The target is the bacterial stress response translation initiation inhibitor YciH.

Target sequence: MASRTVYSTAHGRICPRCGWPDANCQCSSNRPANEPLPSRIVAKLRMEKKGRGGKMVTVIDGLPRNDEFLKELAHELKRSCGTGGTVIGGGIELRGDLRDRLREVLAQKGFTVKG

Starting binder: SQYRINQRQMRRIARLERRYERRGGRDERLFNRLYRELDDFVEDFRGDDDDDDEFYEEMFREMLADNPRDARRFVRYFRLYRRLKRLQ

Co-folded model of the target and the binder:
Amino acid sequence: MASRTVYSTAHGRICPRCGWPDANCQCSSNRPANEPLPSRIVAKLRMEKKGRGGKMVTVIDGLPRNDEFLKELAHELKRSCGTGGTVIGGGIELRGDLRDRLREVLAQKGFTVKG
Amino acid sequence: SQYRINQRQMRRIARLERRYERRGGRDERLFNRLYRELDDFVEDFRGDDDDDDEFYEEMFREMLADNPRDARRFVRYFRLYRRLKRLQ
């Protein structure tokens, strides 16, 4: 895992998510995460139980922390799978057990899929 | 994959909707029960806060493209949910 500690001679410790000095970090506000997209994305699938009744969700982890990428990918996956879901830090949750479907869809997009 | 409609849920919503309308939309107990059933219906599709109405309506039409009557019903229930949520 890359270190959370980032230093700048002008600003001291830099928030690794937002790129601002820690004193000015607004990760809980409207500041976008803007990690550059790698040439190959590794998507890690896992199942969780969430919500009332312990409903299954499929979680896609290991994605770049890039808000535009995550939002656009989540929209595509929600429409393709006909389900709800949300962006989480570095990941996407989709309602239901979608592992088989997601292995196909993400592989077709050029992702390496584990899980 | 093919979306499977929860027919029992749809029948409960339809019954509550009819009863609520017969009471002129003024029965608070039927309002609360109908809203709860619609909220449960929407939960399977709920996403990020900035997903707008158009996104959900398009999702329902694509998801149920082979069943356009059911797609229209999902859109109608989603719109009803939003209307009742504003009245709550």

All structures and effects here come from comparing computer predictions of the interface, not from measurements.

Problem: In the first trial, how does M59Y, in the binder's third helix, affect the starting design?

Solution: Predicted binding is much weaker. M59 rests against target K78 and G82, whereas the tyrosine variant has no reliable pose. A rigid ring may fit poorly where flexible methionine lies close to the target's backbone. The starting design remains the running best.

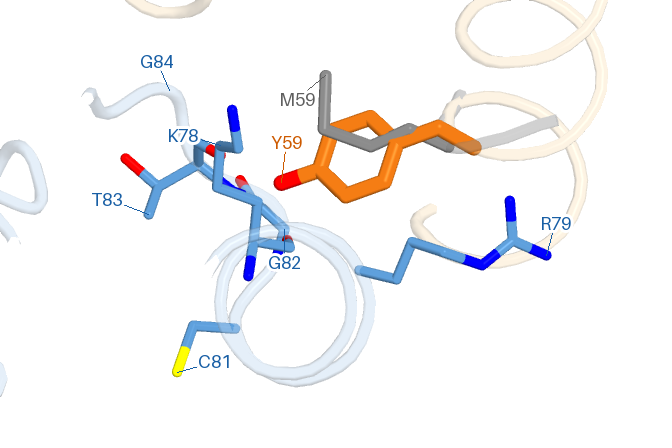
M59Y laid onto the earlier pose near target K78, R79 and G82, with the old side chain gray, the new one orange and target residues blue. In every panel, a dashed line is a polar contact in that particular model; the text follows the consensus of the predictions, so the two can differ.

Problem: What does E43Y, in the second helix, do?

Solution: It is predicted to be helpful. Glutamate forms a salt bridge with target R95. Tyrosine instead packs against target R52 and R95, hydrogen-bonds to the R52 backbone and uses its own backbone to bond with R95. Binder D44 also gains a backbone hydrogen bond to target T83. An aromatic ring can lie along arginine side chains, which may outweigh the lost charge pair. This becomes the running best.

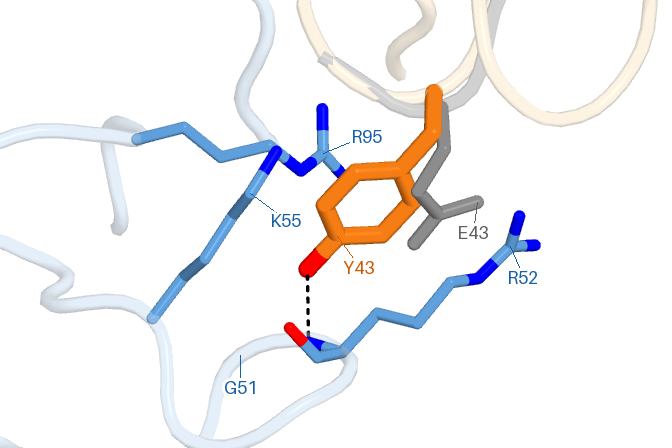
E43Y beside target R52 and R95.

Problem: How does D40E/F55D, in the second and third helices, compare?

Solution: Predicted affinity falls sharply. D40 pairs with target R52, and F55 lies against target H75, K78 and R79; with both replaced, no convincing pose emerges. Aspartate suits these basic residues in charge but probably cannot replace the ring's broad surface, although D40E may share the blame. Neither is kept.

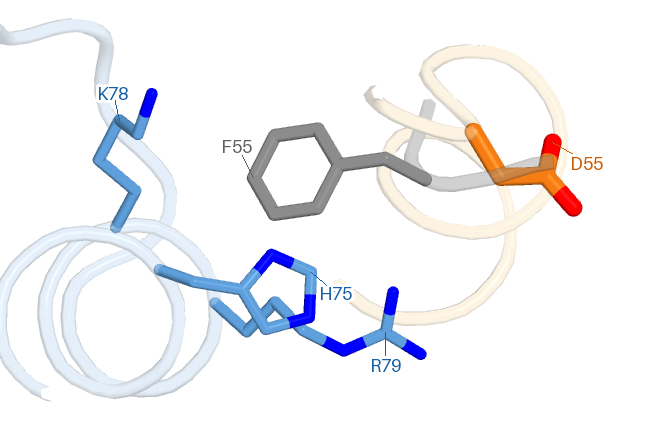
F55D beside target H75, K78 and R79.

Problem: What follows from L34I/E37R in the second helix, made together with L87A in the fourth?

Solution: Predicted affinity rises greatly. None of these positions touches the target consistently, before or after, so their contacts do not explain the gain. The pose shifts, however: binder Q2 meets target L98, and binder Y3 packs against target C81 with a backbone-to-backbone hydrogen bond. Backbone bonds from binder D44 to target T83 and G84, and from binder R46 to target R95, are lost. The effect may be indirect, and all three mutations enter the running best without individual credit.

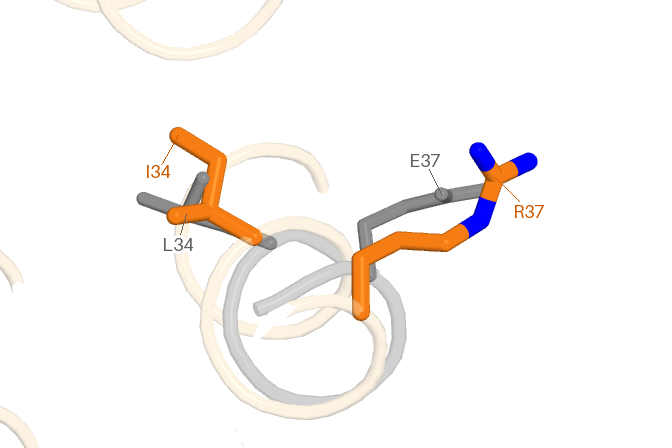
L34I/E37R with the old binder laid onto the new pose and no target residue close enough to draw.

Problem: Does R46M/D53Y, in the second and third helices, change predicted binding?

Solution: Predicted binding is stronger. R46 only grazes target G84 and R95, methionine grazes R95, and position 53 makes no lasting contact either way. Removing a positive charge near R95 might help, but the contacts offer no clear explanation. Both mutations join the running best.

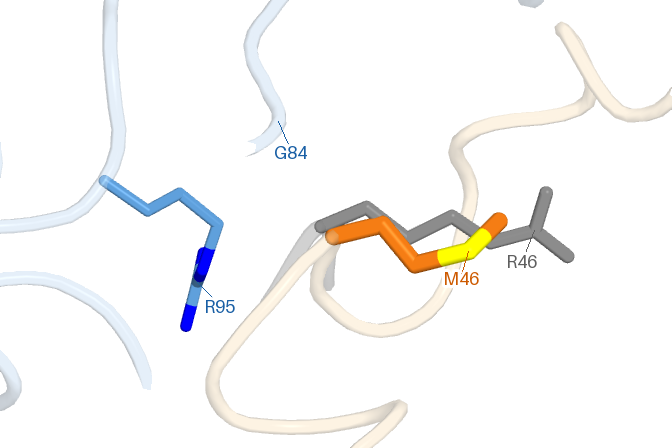
R46M near target G84 and R95.

Problem: What is the effect of D44E/D52N, in the second helix and the following loop?

Solution: The pair is predicted to be very harmful. E44 retains aspartate's salt bridge to target K55 and backbone bond to target R95, adding some packing on K55. Neutral N52 still hydrogen-bonds to target H75 but loses the salt bridge to target K78, which binder D49 picks up. Binder Y3 loses its backbone bond to target C81, and binder F45 its packing on target G84. These conservative changes may disturb the wider fit, and both are dropped.

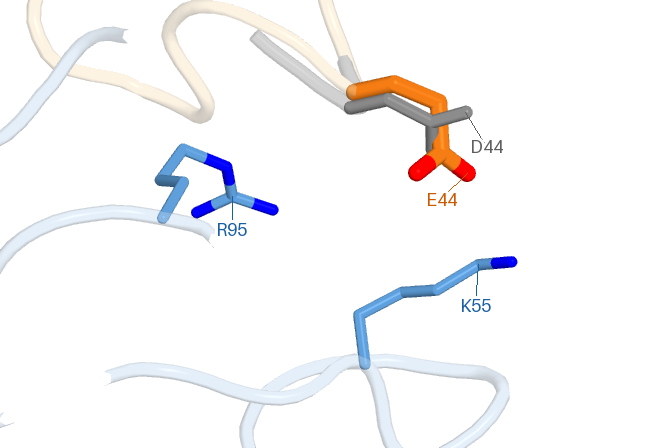
D44E beside target K55 and R95.

Problem: How does N6T/D44E/M59D, spread over the first three helices, fare?

Solution: Predicted affinity drops steeply. In the running best, N6 hydrogen-bonds to the backbone of target G82, D44 engages target K55 and R95, and M59 covers target K78, R79, G82 and T83. The variant has no dependable pose. A short, charged residue at 59 plausibly spoils that packing, but the causes cannot be separated. The set is discarded.

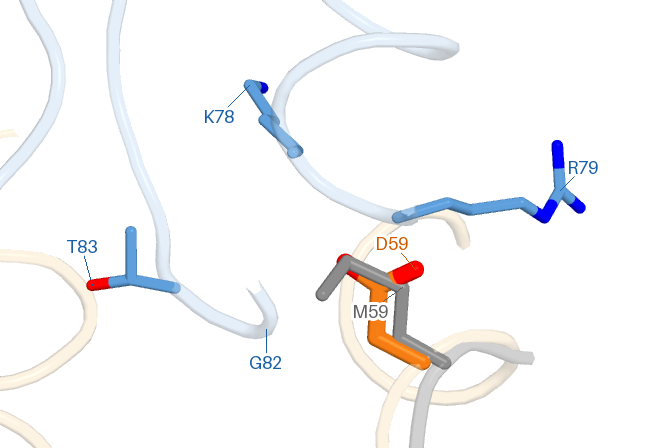
M59D laid onto the earlier pose near target K78, R79, G82 and T83.

Problem: What happens with Y56L, in the third helix?

Solution: It is predicted to be harmless, though no improvement. Tyrosine packs against target K78 and G84 and hydrogen-bonds to K78 and the backbone of target G85; leucine merely brushes G84. Binder D52 also loses its salt bridge to K78. New contacts may compensate: binder F45 makes a backbone bond to target T83, and binder D49 pairs with target K50, albeit near the like-charged target E93. The running best keeps Y56.

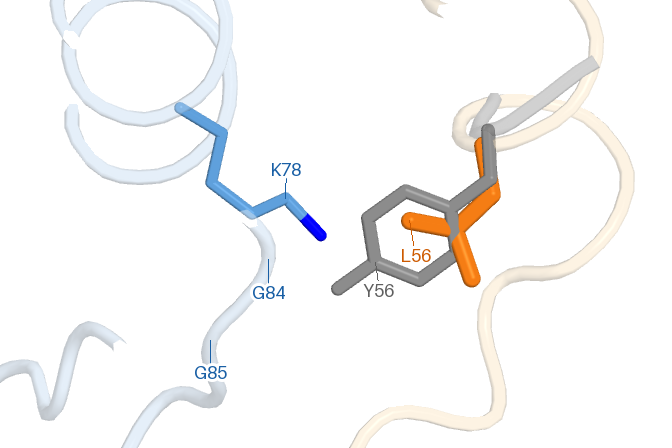
Y56L beside target K78, G84 and G85.

Problem: What does M46D/M59Y/E62Q do across the second and third helices?

Solution: Predicted binding weakens greatly. M46 has only a glancing contact with target R95, but M59 packs broadly and E62 both rests on target R79 and pairs with its charge. No trustworthy pose remains. M59Y was already damaging alone and might suffice here, while glutamine cannot form the salt bridge. None is retained.

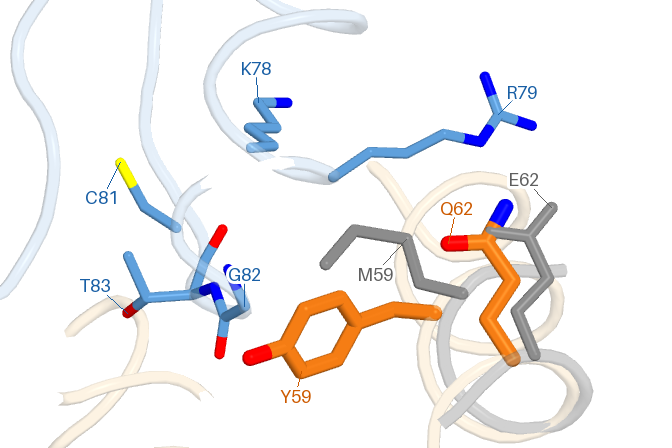
M59Y/E62Q laid onto the earlier pose near target K78, R79 and G82.

Problem: How does E58H, in the third helix, compare with the running best?

Solution: Predicted affinity falls. The salt bridge to target R79 gives way to a faint contact, and binder E62 stops packing on that arginine. Histidine is mostly neutral, so the acid probably helps hold R79 in place. E58 stays.

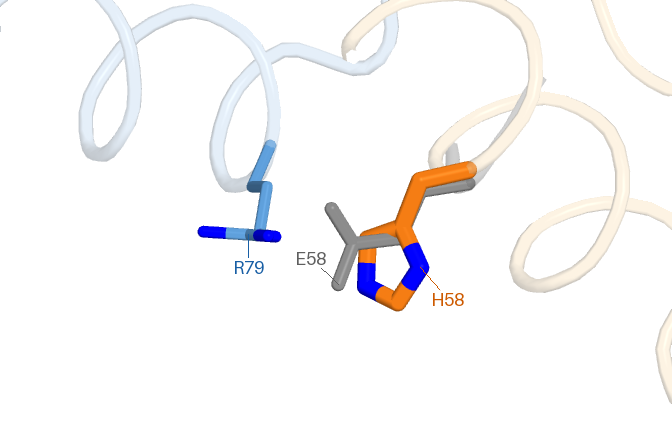
E58H beside target R79.

Problem: What comes of Y43F/F55S/E58F, in the second and third helices?

Solution: The combination is predicted to be very harmful. F43 packs against target R52 but lacks Y43's backbone bond to target R95. S55 trades packing across target H75, K78 and R79 for a hydrogen bond to H75. F58 lies against R79 without a salt bridge, and binder E62 again loses its packing there. Lost surface and charge pairing probably both matter. The running best is unchanged.

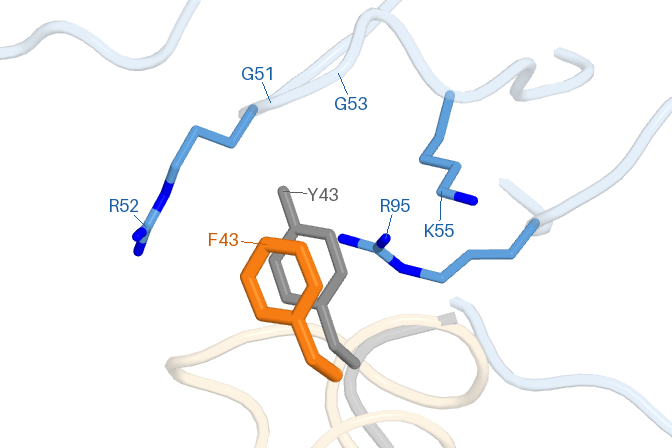
Y43F near target R52, K55 and R95.

Problem: What does Y56S do in the third helix?

Solution: Predicted binding is far weaker. Tyrosine's contacts with target K78, G84 and G85 give way to an uncertain pose. Since leucine is tolerated, the position seems to need hydrophobic bulk more than a hydroxyl, perhaps partly to support the binder's own fold. Serine is rejected.

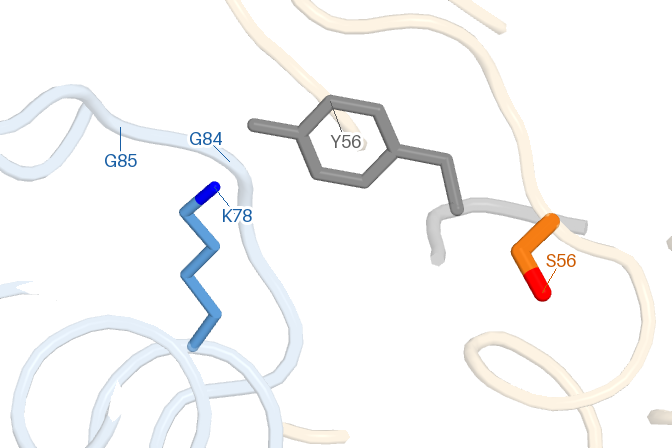
Y56S laid onto the earlier pose near target K78, G84 and G85.

Problem: How does Q2S/D44Y/M59F, in the first three helices, perform?

Solution: Predicted affinity falls a long way. Q2 packs on target L98, while serine only skims it and target C81 and G82. Y44 lies against target R95 but gives up the salt bridge to target K55. F59 keeps target R79 and G82 but loses K78 and T83. Binder Y3, Y43 and F45 also shed contacts, suggesting a generally poorer fit. None of the three is adopted.

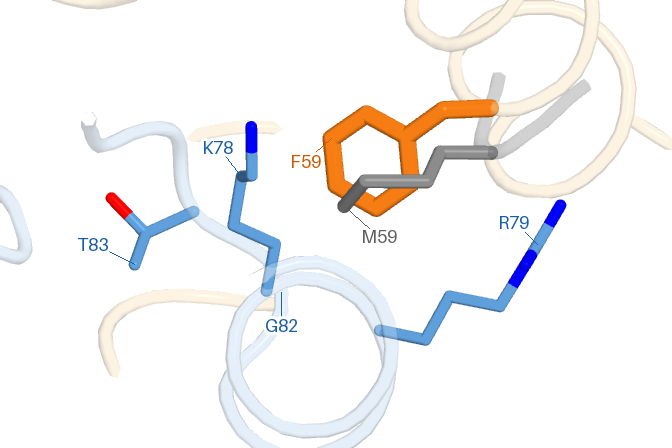
M59F beside target K78, R79, G82 and T83.

Problem: What is the result of M46F/D50E, in the second helix and the following loop?

Solution: Predicted binding is weaker. Phenylalanine, like methionine, hardly reaches target R95, while E50 loses aspartate's packing against target T86. The shorter acid may fit this loop better, though its effect is not isolated. M46 and D50 remain.

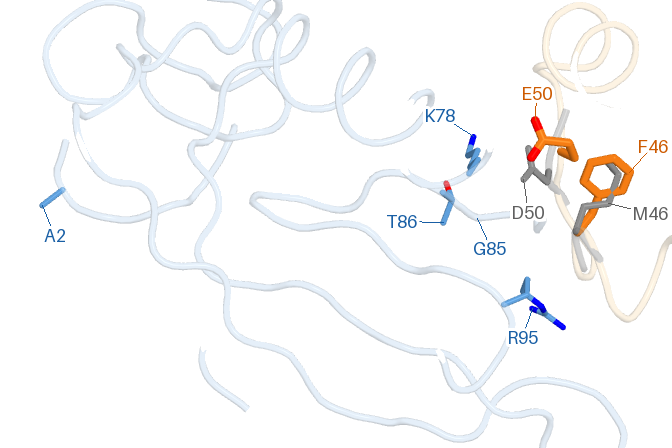
M46F/D50E near target T86 and R95.

Problem: How does F45Y/E62D, in the second and third helices, turn out?

Solution: It is predicted to be very harmful. Y45 hydrogen-bonds to the backbone of target G82 instead of packing on it, still covers target T83 and G84, and moves its backbone pairing from G84 to G85. The shorter D62 keeps the salt bridge to target R79 but not the packing. Binder D39 gains a salt bridge to target R52, but binder Y43 loses its bond to target R95 and binder M59 its packing on G82. The added hydroxyl may displace this close fit, though either mutation could be responsible. Both are set aside.

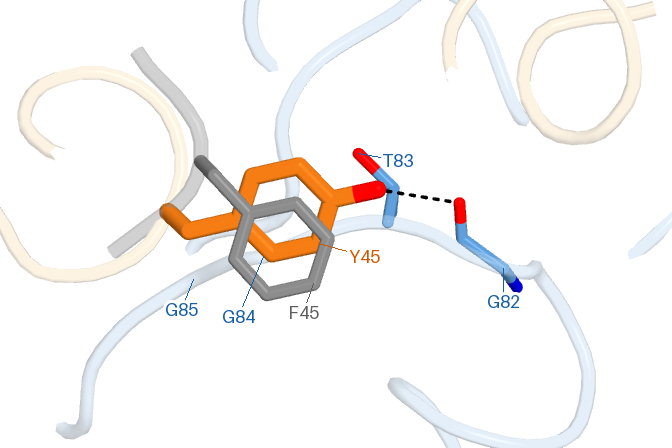
F45Y near target G82, T83, G84 and G85, with the old binder laid onto the new pose.

Problem: What does D44Y, in the second helix, do alone?

Solution: Predicted affinity falls. Tyrosine keeps the backbone bond to target R95 and adds packing there, but the salt bridge to target K55 disappears. Binder Y43 and F45 lose backbone bonds to target R95 and G84, and binder M59 leaves target G82. A small acid appears to suit this spot better than a ring, so D44 stays.

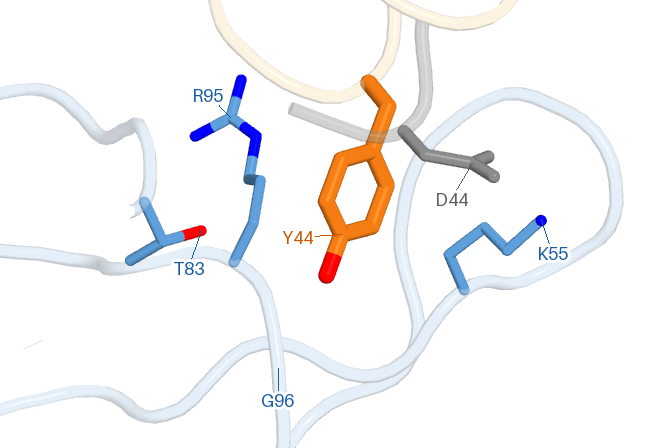
D44Y beside target K55 and R95.

The overall best design carries L34I/E37R/E43Y/R46M/D53Y/L87A. It has a confidently modelled interface and much stronger predicted binding than the start.

Final binder: SQYRINQRQMRRIARLERRYERRGGRDERLFNRIYRRLDDFVYDFMGDDDDDYEFYEEMFREMLADNPRDARRFVRYFRLYRRLKRAQ

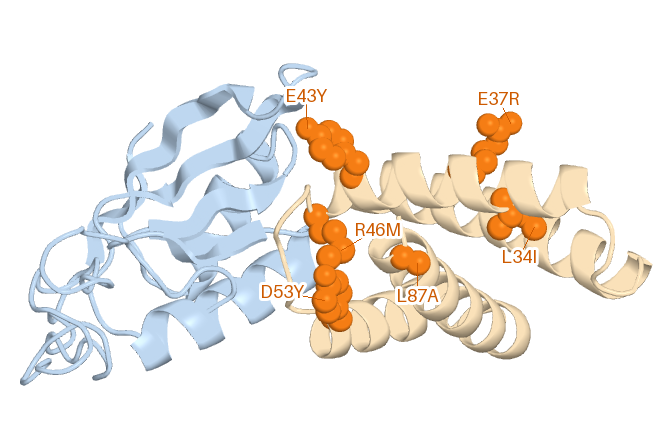
The final complex, with the target pale blue, the binder pale orange and side chains that differ from the start as orange spheres.

The predictions favor a binder that packs closely over the target's G82–G85 stretch and the adjoining H75, K78 and R79. On the binder, that means flexible methionine at 59, hydrophobic bulk at 56 and, on the evidence of combined mutations, phenylalanine at 45 and 55. Binder Q2, Y3 and N6 extend the interface to target L98, C81 and G82.

Acids are favored opposite the target's basic residues: binder D44 for K55, binder E58 and E62 for R79 and, less certainly, binder D52 for H75 and K78. Near target R95, however, tyrosine is preferred to glutamate at binder position 43. The predictions argue against rings at 44 or 59, small polar residues at 55 or 56, and removing the charge at 58. They also caution against assuming that aspartate and glutamate are interchangeable, or that positions away from the interface do not matter.